# Design review of a minibinder against a Saccharopolyspora LysM repeat protein

The target was a LysM repeat protein from Saccharopolyspora.

Target sequence: MTTAPTNECNTYVVQEGDTLSEIGEWFHVPWQELQRINHIQNPDLIHPGDRLLLSEDHNVCMVYQVQQGDTLTKICRDHGLNDKDDPGKLARYNHMLDPSVDQLADKLCIPQEQPPAAT

Starting binder: SLASLLARLEILARNHEVLKPRARSAELKEAARRFERDLQSLIRRVRDARSASPAQMDRWEREYADLKREFFILLAEVRDENIENQ

The two are predicted to dock like this:
Amino acid sequence: MTTAPTNECNTYVVQEGDTLSEIGEWFHVPWQELQRINHIQNPDLIHPGDRLLLSEDHNVCMVYQVQQGDTLTKICRDHGLNDKDDPGKLARYNHMLDPSVDQLADKLCIPQEQPPAAT
Amino acid sequence: SLASLLARLEILARNHEVLKPRARSAELKEAARRFERDLQSLIRRVRDARSASPAQMDRWEREYADLKREFFILLAEVRDENIENQ
Repeated sequence: MTTAPTNECNTYVVQEGDTLSEIGEWFHVPWQELQRINHIQNPDLIHPGDRLLLSEDHNVCMVYQVQQGDTLTKICRDHGLNDKDDPGKLARYNHMLDPSVDQLADKLCIPQEQPPAAT
Repeated sequence: SLASLLARLEILARNHEVLKPRARSAELKEAARRFERDLQSLIRRVRDARSASPAQMDRWEREYADLKREFFILLAEVRDENIENQ
């Protein structure tokens, strides 16, 4: 096992109410791949606190440095996350569900678009 | 299953209780009240059921998915309002 540096956004810690399908949809990784990578016997048996590796061979997210004046909506718009619930999902998948904390984290993991098919 | 659906609904209700007092504008307060009404209605129906047909489960799972989507919309609007008011 190596200790080589990895992108800090290549793991995700499971939260209450998550399903493998929902996690995969947000990070653009098929849930079957998440199951395989993480050796999950039963995909219905993920638990809060489980640490999931999102990919074996590439970074599925960029690490975004939050700028002064950023909002979740603006960050999503600037990164092509255009669904109406995407700003809330960004908060969820960056562990920022508590609205009483008014500030965004210093860094956010933003899922990258799936690579285009080879032409 | 009914038990899994009810557990997920109760998690959503818990998250909404944290969110609700942070909605400050009249528009967001109204959205929060509407969401809470719809969520509690579904919770009552699921809690009162002893069993559900597959068709009924599918309808309730769709209602849950719609409520979850609305929650995320509301969450972001509340957080962005609070950021803008700083």

All structures and binding outcomes here were predicted from modeled complexes, not measured.

Round 1. Against the starting design, N15R with E77Q was predicted to win on binding. Binder N15, in helix 1, had no stable contact, whereas the longer arginine reached target L97. Position 77, in helix 3, engaged the target in neither form. That made R15 the likelier contributor, although removing the charge of E77 could also have mattered. Both mutations were kept in the template, the best design so far and the basis for the next round.

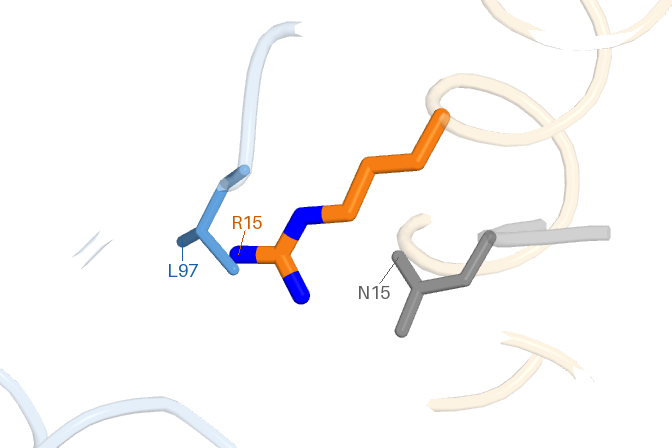
Binder mutation N15R beside target L97, with the old side chain in gray, the new one in orange and the target in blue. In every panel, a dashed line is a polar contact in that particular model; a bond that most other predictions lack is treated as absent in the text.

Round 2. The variant with R15F and V18F was computed to have lower affinity. Binder F15 still rested on target L97, but F18 only grazed target P99, where valine had sat against both P99 and S100. Binder K68 also lost its hydrogen bond to the backbone of target G17. The rigid rings may have fitted this target loop poorly, and neither was kept.

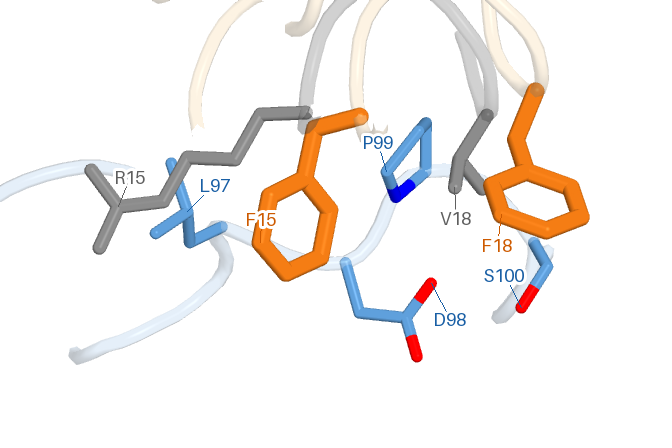
Binder mutations R15F and V18F with target L97, D98, P99 and S100.

Round 3. Carrying R22W, I73H and L75S, the binder was expected to be much weaker than the template. W22 lay against target P99 and S100 but lacked the arginine's hydrogen bond to the P99 backbone. At binder position 73, contact with target D85 gave way to a hydrogen bond to the backbone of target K84. Serine at 75 gave up the leucine's packing against target P99 and hardly reached L97. Losing that nonpolar contact was a plausible cost, though not an isolated one. The template stood.

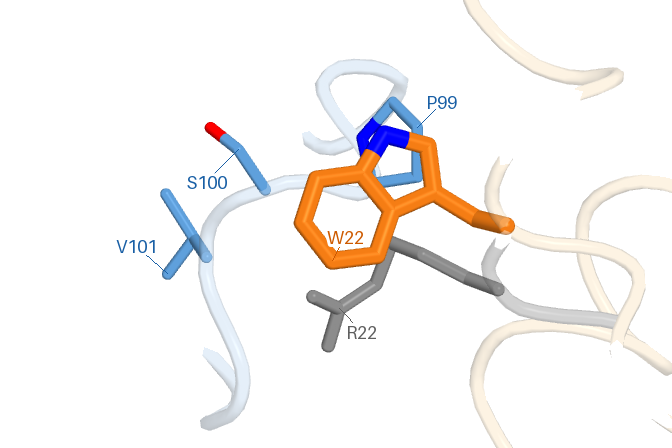
Binder mutation R22W with target P99, S100 and V101.

Round 4. With R15V, K68H and Q86Y, modeled affinity appeared far lower than the template's, and the variant was dropped. It could not be placed reliably on the target, so its contacts were unknown. In the template, R15 had touched target L97, Q86 had only brushed target D102, and K68 had bonded to the target's G17 backbone and formed a salt bridge with E22. A shorter, mostly neutral histidine would probably struggle to replace that lysine.

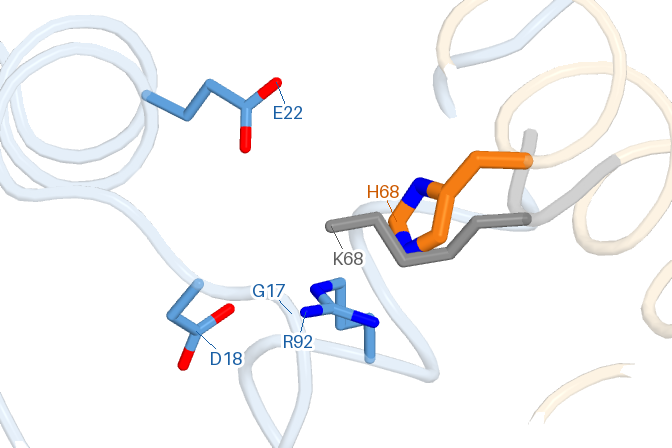
Binder mutation K68H with target G17, D18, E22 and R92.

Round 5. Against the template, I11E with D80T was predicted to lose heavily on binding, and no trustworthy complex emerged. Binder I11 had rested on target E16, so a glutamate there risked charge repulsion. Binder D80 had hydrogen-bonded to the backbone of target L72 and T73 and to the T73 side chain, an arrangement well suited to a carboxylate and hard for threonine to copy. Either mutation could have done the damage, and both were discarded.

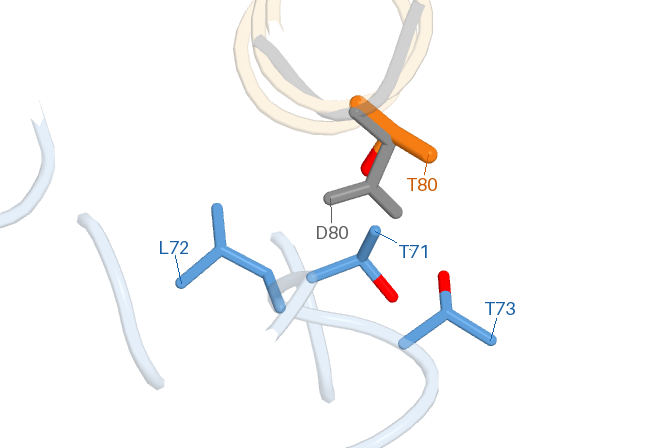
Binder mutation D80T with target T71, L72 and T73.

Round 6. The pair Y64H and F72Y came out as affinity-lowering in the prediction. Binder H64 lost the tyrosine's faint contact with target G17, while Y72 covered target G88, R92 and L97 as phenylalanine had. Binder R15 left L97 for the backbone of target E16, R14 formed a salt bridge with E16, and L75 picked up L97. These exchanges did not clearly explain the loss. The template was unchanged.

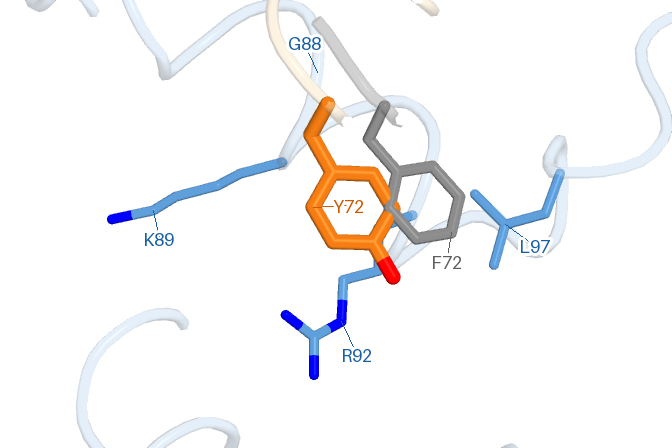
Binder mutation F72Y with target G88, K89, R92 and L97.

Round 7. Carrying R69E, D80N and I83K, the design was predicted to bind far more weakly, and it was set aside without a dependable model of its contacts. R69E put a negative charge where the binder had met target D85. D80N removed the charge from the group bonded to target L72 and T73, and I83K placed a charge where isoleucine had nestled against target G69, D70, T71 and L104. Each was a plausible liability, and as in round 5, a large loss accompanied the replacement of D80.

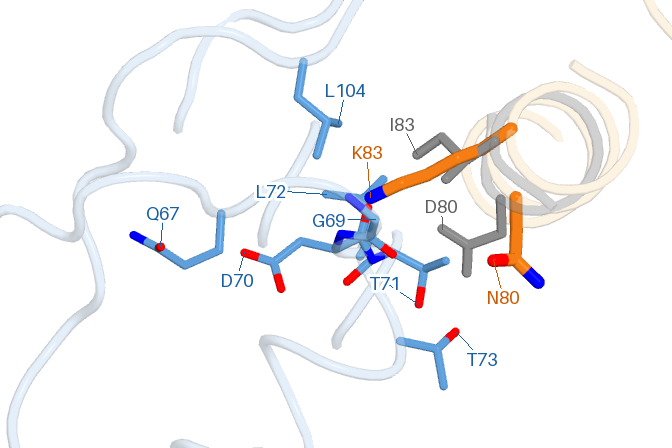
Binder mutations I83K and D80N with target G69, D70, T71, L72, T73 and L104.

Round 8. The E84L variant's computed affinity appeared higher than the template's. Both side chains lay against target T71, but leucine probably suited the threonine's methyl group better and avoided holding a charge in a partly covered spot. Binder R79 also gained contact with target D102, while R15 came away from target L97 and R69 from target D85. As the only mutation, E84L could take the credit, and it joined the template.

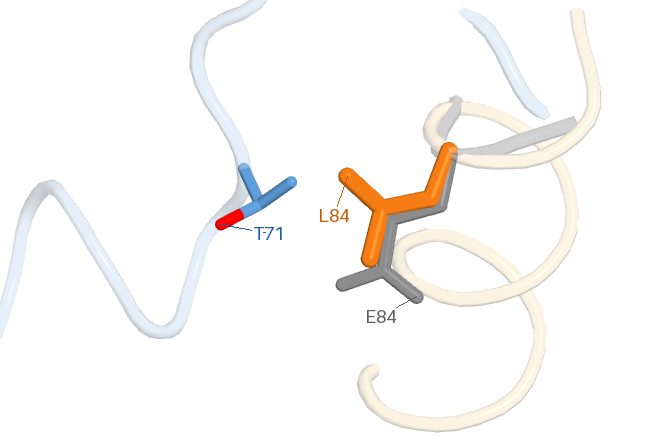
Binder mutation E84L with target T71.

Round 9. Against the new template, E10R, R22A and F72Y together were predicted to roughly tie on binding. Binder position 10 had no lasting contact either way. A22 touched target P99 but gave up the arginine's hydrogen bonds to the P99 and S100 backbone and its salt bridge with target D102. Y72 stayed on target G88 and R92 but left L97. Binder R14 and R15 engaged target E16, perhaps offsetting those losses. None of the mutations was adopted.

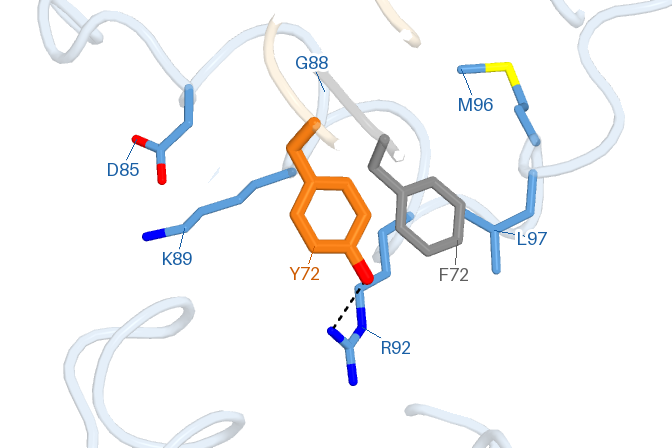
Binder mutation F72Y with target D85, G88, K89, R92, M96 and L97.

Round 10. The variant with K68S and L75V was modeled as sharply affinity-lowering and was rejected. Serine at binder position 68 kept none of the lysine's contacts with target G17, E22 and R92, presumably for lack of reach and charge. V75 touched target L97 instead of P99, and binder R79 and N82 lost contact with target D102. The result echoed rounds 3 and 4, suggesting that long side chains mattered at 68 and 75 without separating their effects.

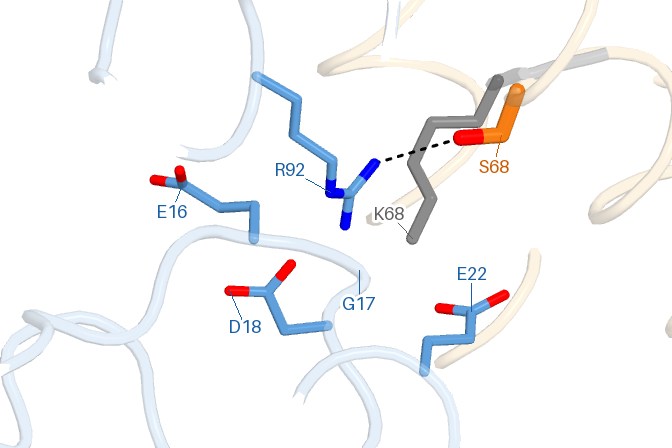
Binder mutation K68S with target E16, G17, D18, E22 and R92.

Round 11. Carrying R15Y alone, the binder was expected to be weaker than the template. Arginine had been lying against target P99, whereas tyrosine settled on L97, and binder R8 lost contact with target E16. Gains elsewhere, including a salt bridge from binder R69 to target D85, did not compensate. A flexible, positive side chain seemed to suit this position near acidic E16 better than a ring, in keeping with round 2. R15 stayed.

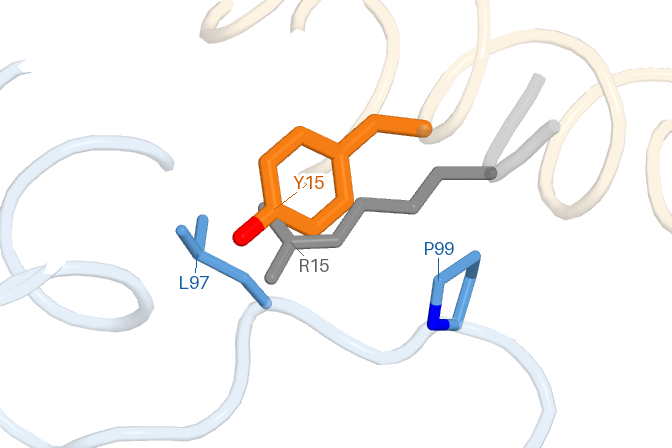
Binder mutation R15Y with target L97 and P99.

Round 12. With R15Q, D58E and R79M, predicted affinity fell below the template's. Binder Q15 made no stable contact, and position 58 had none before or after. R79 had hydrogen-bonded to the backbone of target D98, V101 and Q103. Methionine lay against target L72 and M96 but had no side-chain donors for those bonds, and binder R22 lost its own bonds to the same loop. This loosened hold was a likely cause, though R15Q may have shared the blame. The template was retained.

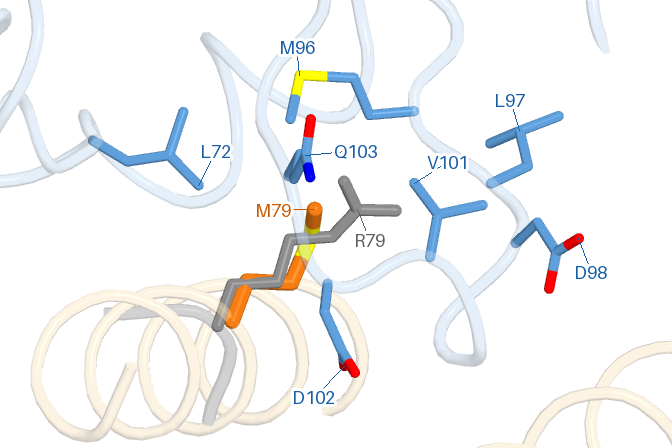
Binder mutation R79M with target L72, M96, D98, V101, D102 and Q103.

Round 13. Against the template, R22A alone was predicted to finish about level on binding. As in round 9, alanine touched target P99, the arginine's backbone hydrogen bonds and salt bridge to target D102 vanished, and binder R14 and R15 engaged target E16. R22 therefore looked dispensable, perhaps because its polar contacts were worth little in competition with water, or because the new ones replaced them. The template did not change.

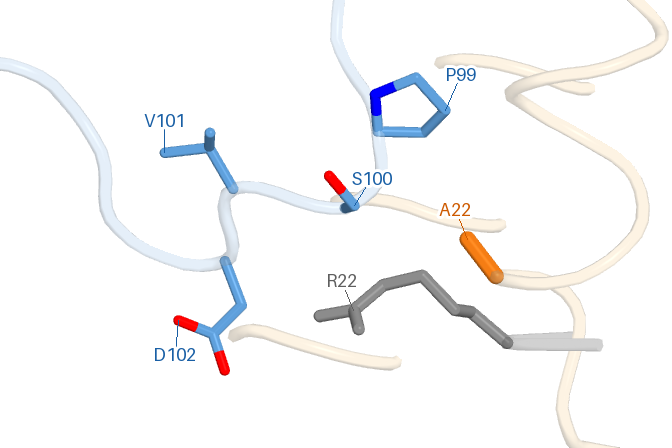
Binder mutation R22A with target P99, S100, V101 and D102.

Round 14. The single mutation Y64H was computed to be roughly affinity-preserving. Binder Y64 had only skimmed target E16 and G17, so histidine's lack of contact probably cost little. Binder K68 lost its salt bridge with target E22 while R69 gained one with target D85, suggesting that the E22 pairing was not essential in itself. The template again stayed as it was.

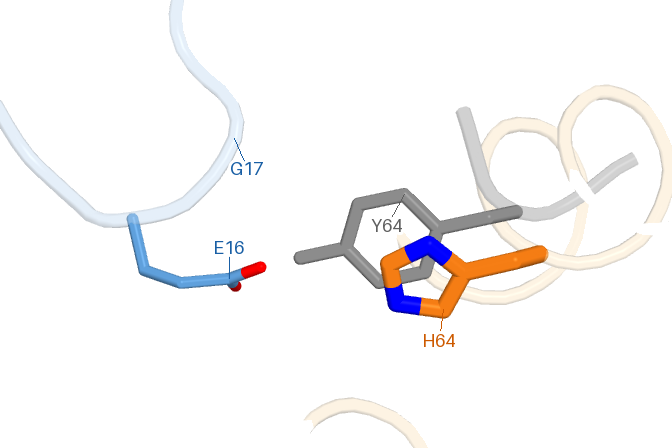
Binder mutation Y64H with target E16 and G17.

Round 15. Carrying F72D, the design was predicted to be a far weaker binder, with no reliable placement on the target. The binder's phenylalanine had covered target G88, R92 and L97, where the glycine leaves room for a ring to lie against the helix. Aspartate might have paired with R92, but a small charged group apparently could not replace that broad nonpolar surface. It was not kept.

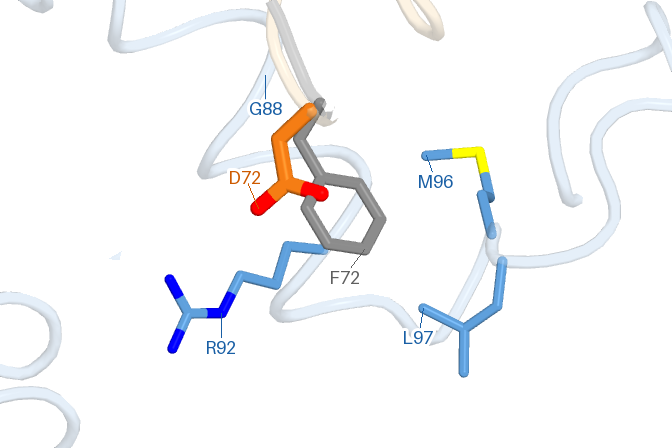
Binder mutation F72D with target G88, R92, M96 and L97.

Round 16. With I73N, L75A and R79W, modeled affinity appeared much lower than the template's, and the binder shifted on the target. N73 hydrogen-bonded to target D85, where isoleucine had simply packed, and A75 touched target L97 instead of P99. W79 leaned on target L72 and L104 without the arginine's backbone hydrogen bonds. As in round 12, nonpolar bulk seemed a poor substitute at 79, though the shortened side chain at 75 was also suspect. All three were dropped.

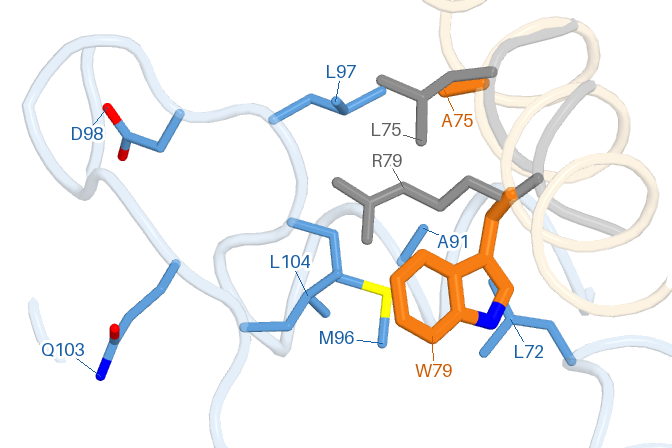
Binder mutations R79W and L75A with target L72, M96, L97, D98, Q103 and L104.

Round 17. Against the template, R22A, Y64H and F72Y together were predicted to win on binding, and all were adopted. Binder A22 traded the arginine's polar bonds for simple contact with target P99, H64 lost the tyrosine's marginal contacts, and Y72 kept the ring's place on target G88, R92 and L97. Binder R14 and R15 engaged target E16, and R69 formed a salt bridge with target D85. Those contacts had also appeared in ties and losses, so they did not explain the gain by themselves. R22A and Y64H had each tied alone, and Y64H with F72Y had lost on an earlier template, so the benefit seemed to depend on the combination.

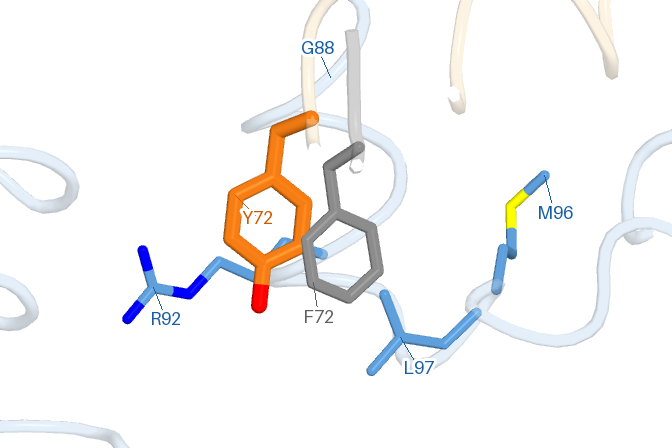
Binder mutation F72Y with target G88, R92, M96 and L97.

The round 17 design was the best overall, carrying N15R, R22A, Y64H, F72Y, E77Q and E84L. It was predicted to bind far better than the starting design, with a confidently modeled interface.

Final binder: SLASLLARLEILARRHEVLKPAARSAELKEAARRFERDLQSLIRRVRDARSASPAQMDRWEREHADLKREFYILLAQVRDENILNQ

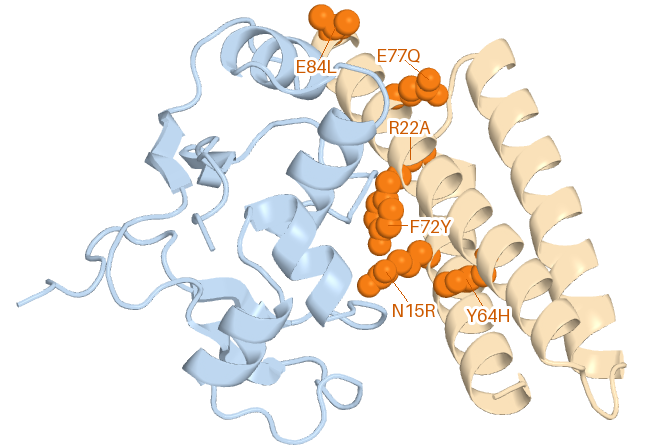
The final complex, with the target in pale blue, the binder in pale orange and the side chains changed from the start as orange spheres.

The predictions favored an interface carried mainly by binder helix 3. Position 72 called for an aromatic ring over target G88, R92 and L97. Arginine at 79 supplied hydrogen bonds to the backbone of the target loop from M96 to Q103, and aspartate at 80 engaged target L72 and T73. Lysine at 68 reached target G17 and E22, and leucine at 75 covered target P99, though the evidence for 68, 75, 79 and 80 came only from combined mutations. Near target T71, the models preferred leucine to glutamate at 84, alongside the retained isoleucine at 83. On helix 1, they favored arginine at 15 and kept I11 against target E16 and V18 against target P99. Alanine at 22 and histidine at 64 were tolerated singly and favored together with tyrosine at 72.

The clearest things to avoid were aspartate at binder position 72 and tyrosine at 15, each predicted to weaken binding alone. The predictions also disfavored every variant that replaced R79 or D80, shortened K68 or L75, or put a ring at 18, as well as those placing acidic side chains opposite target E16 or D85.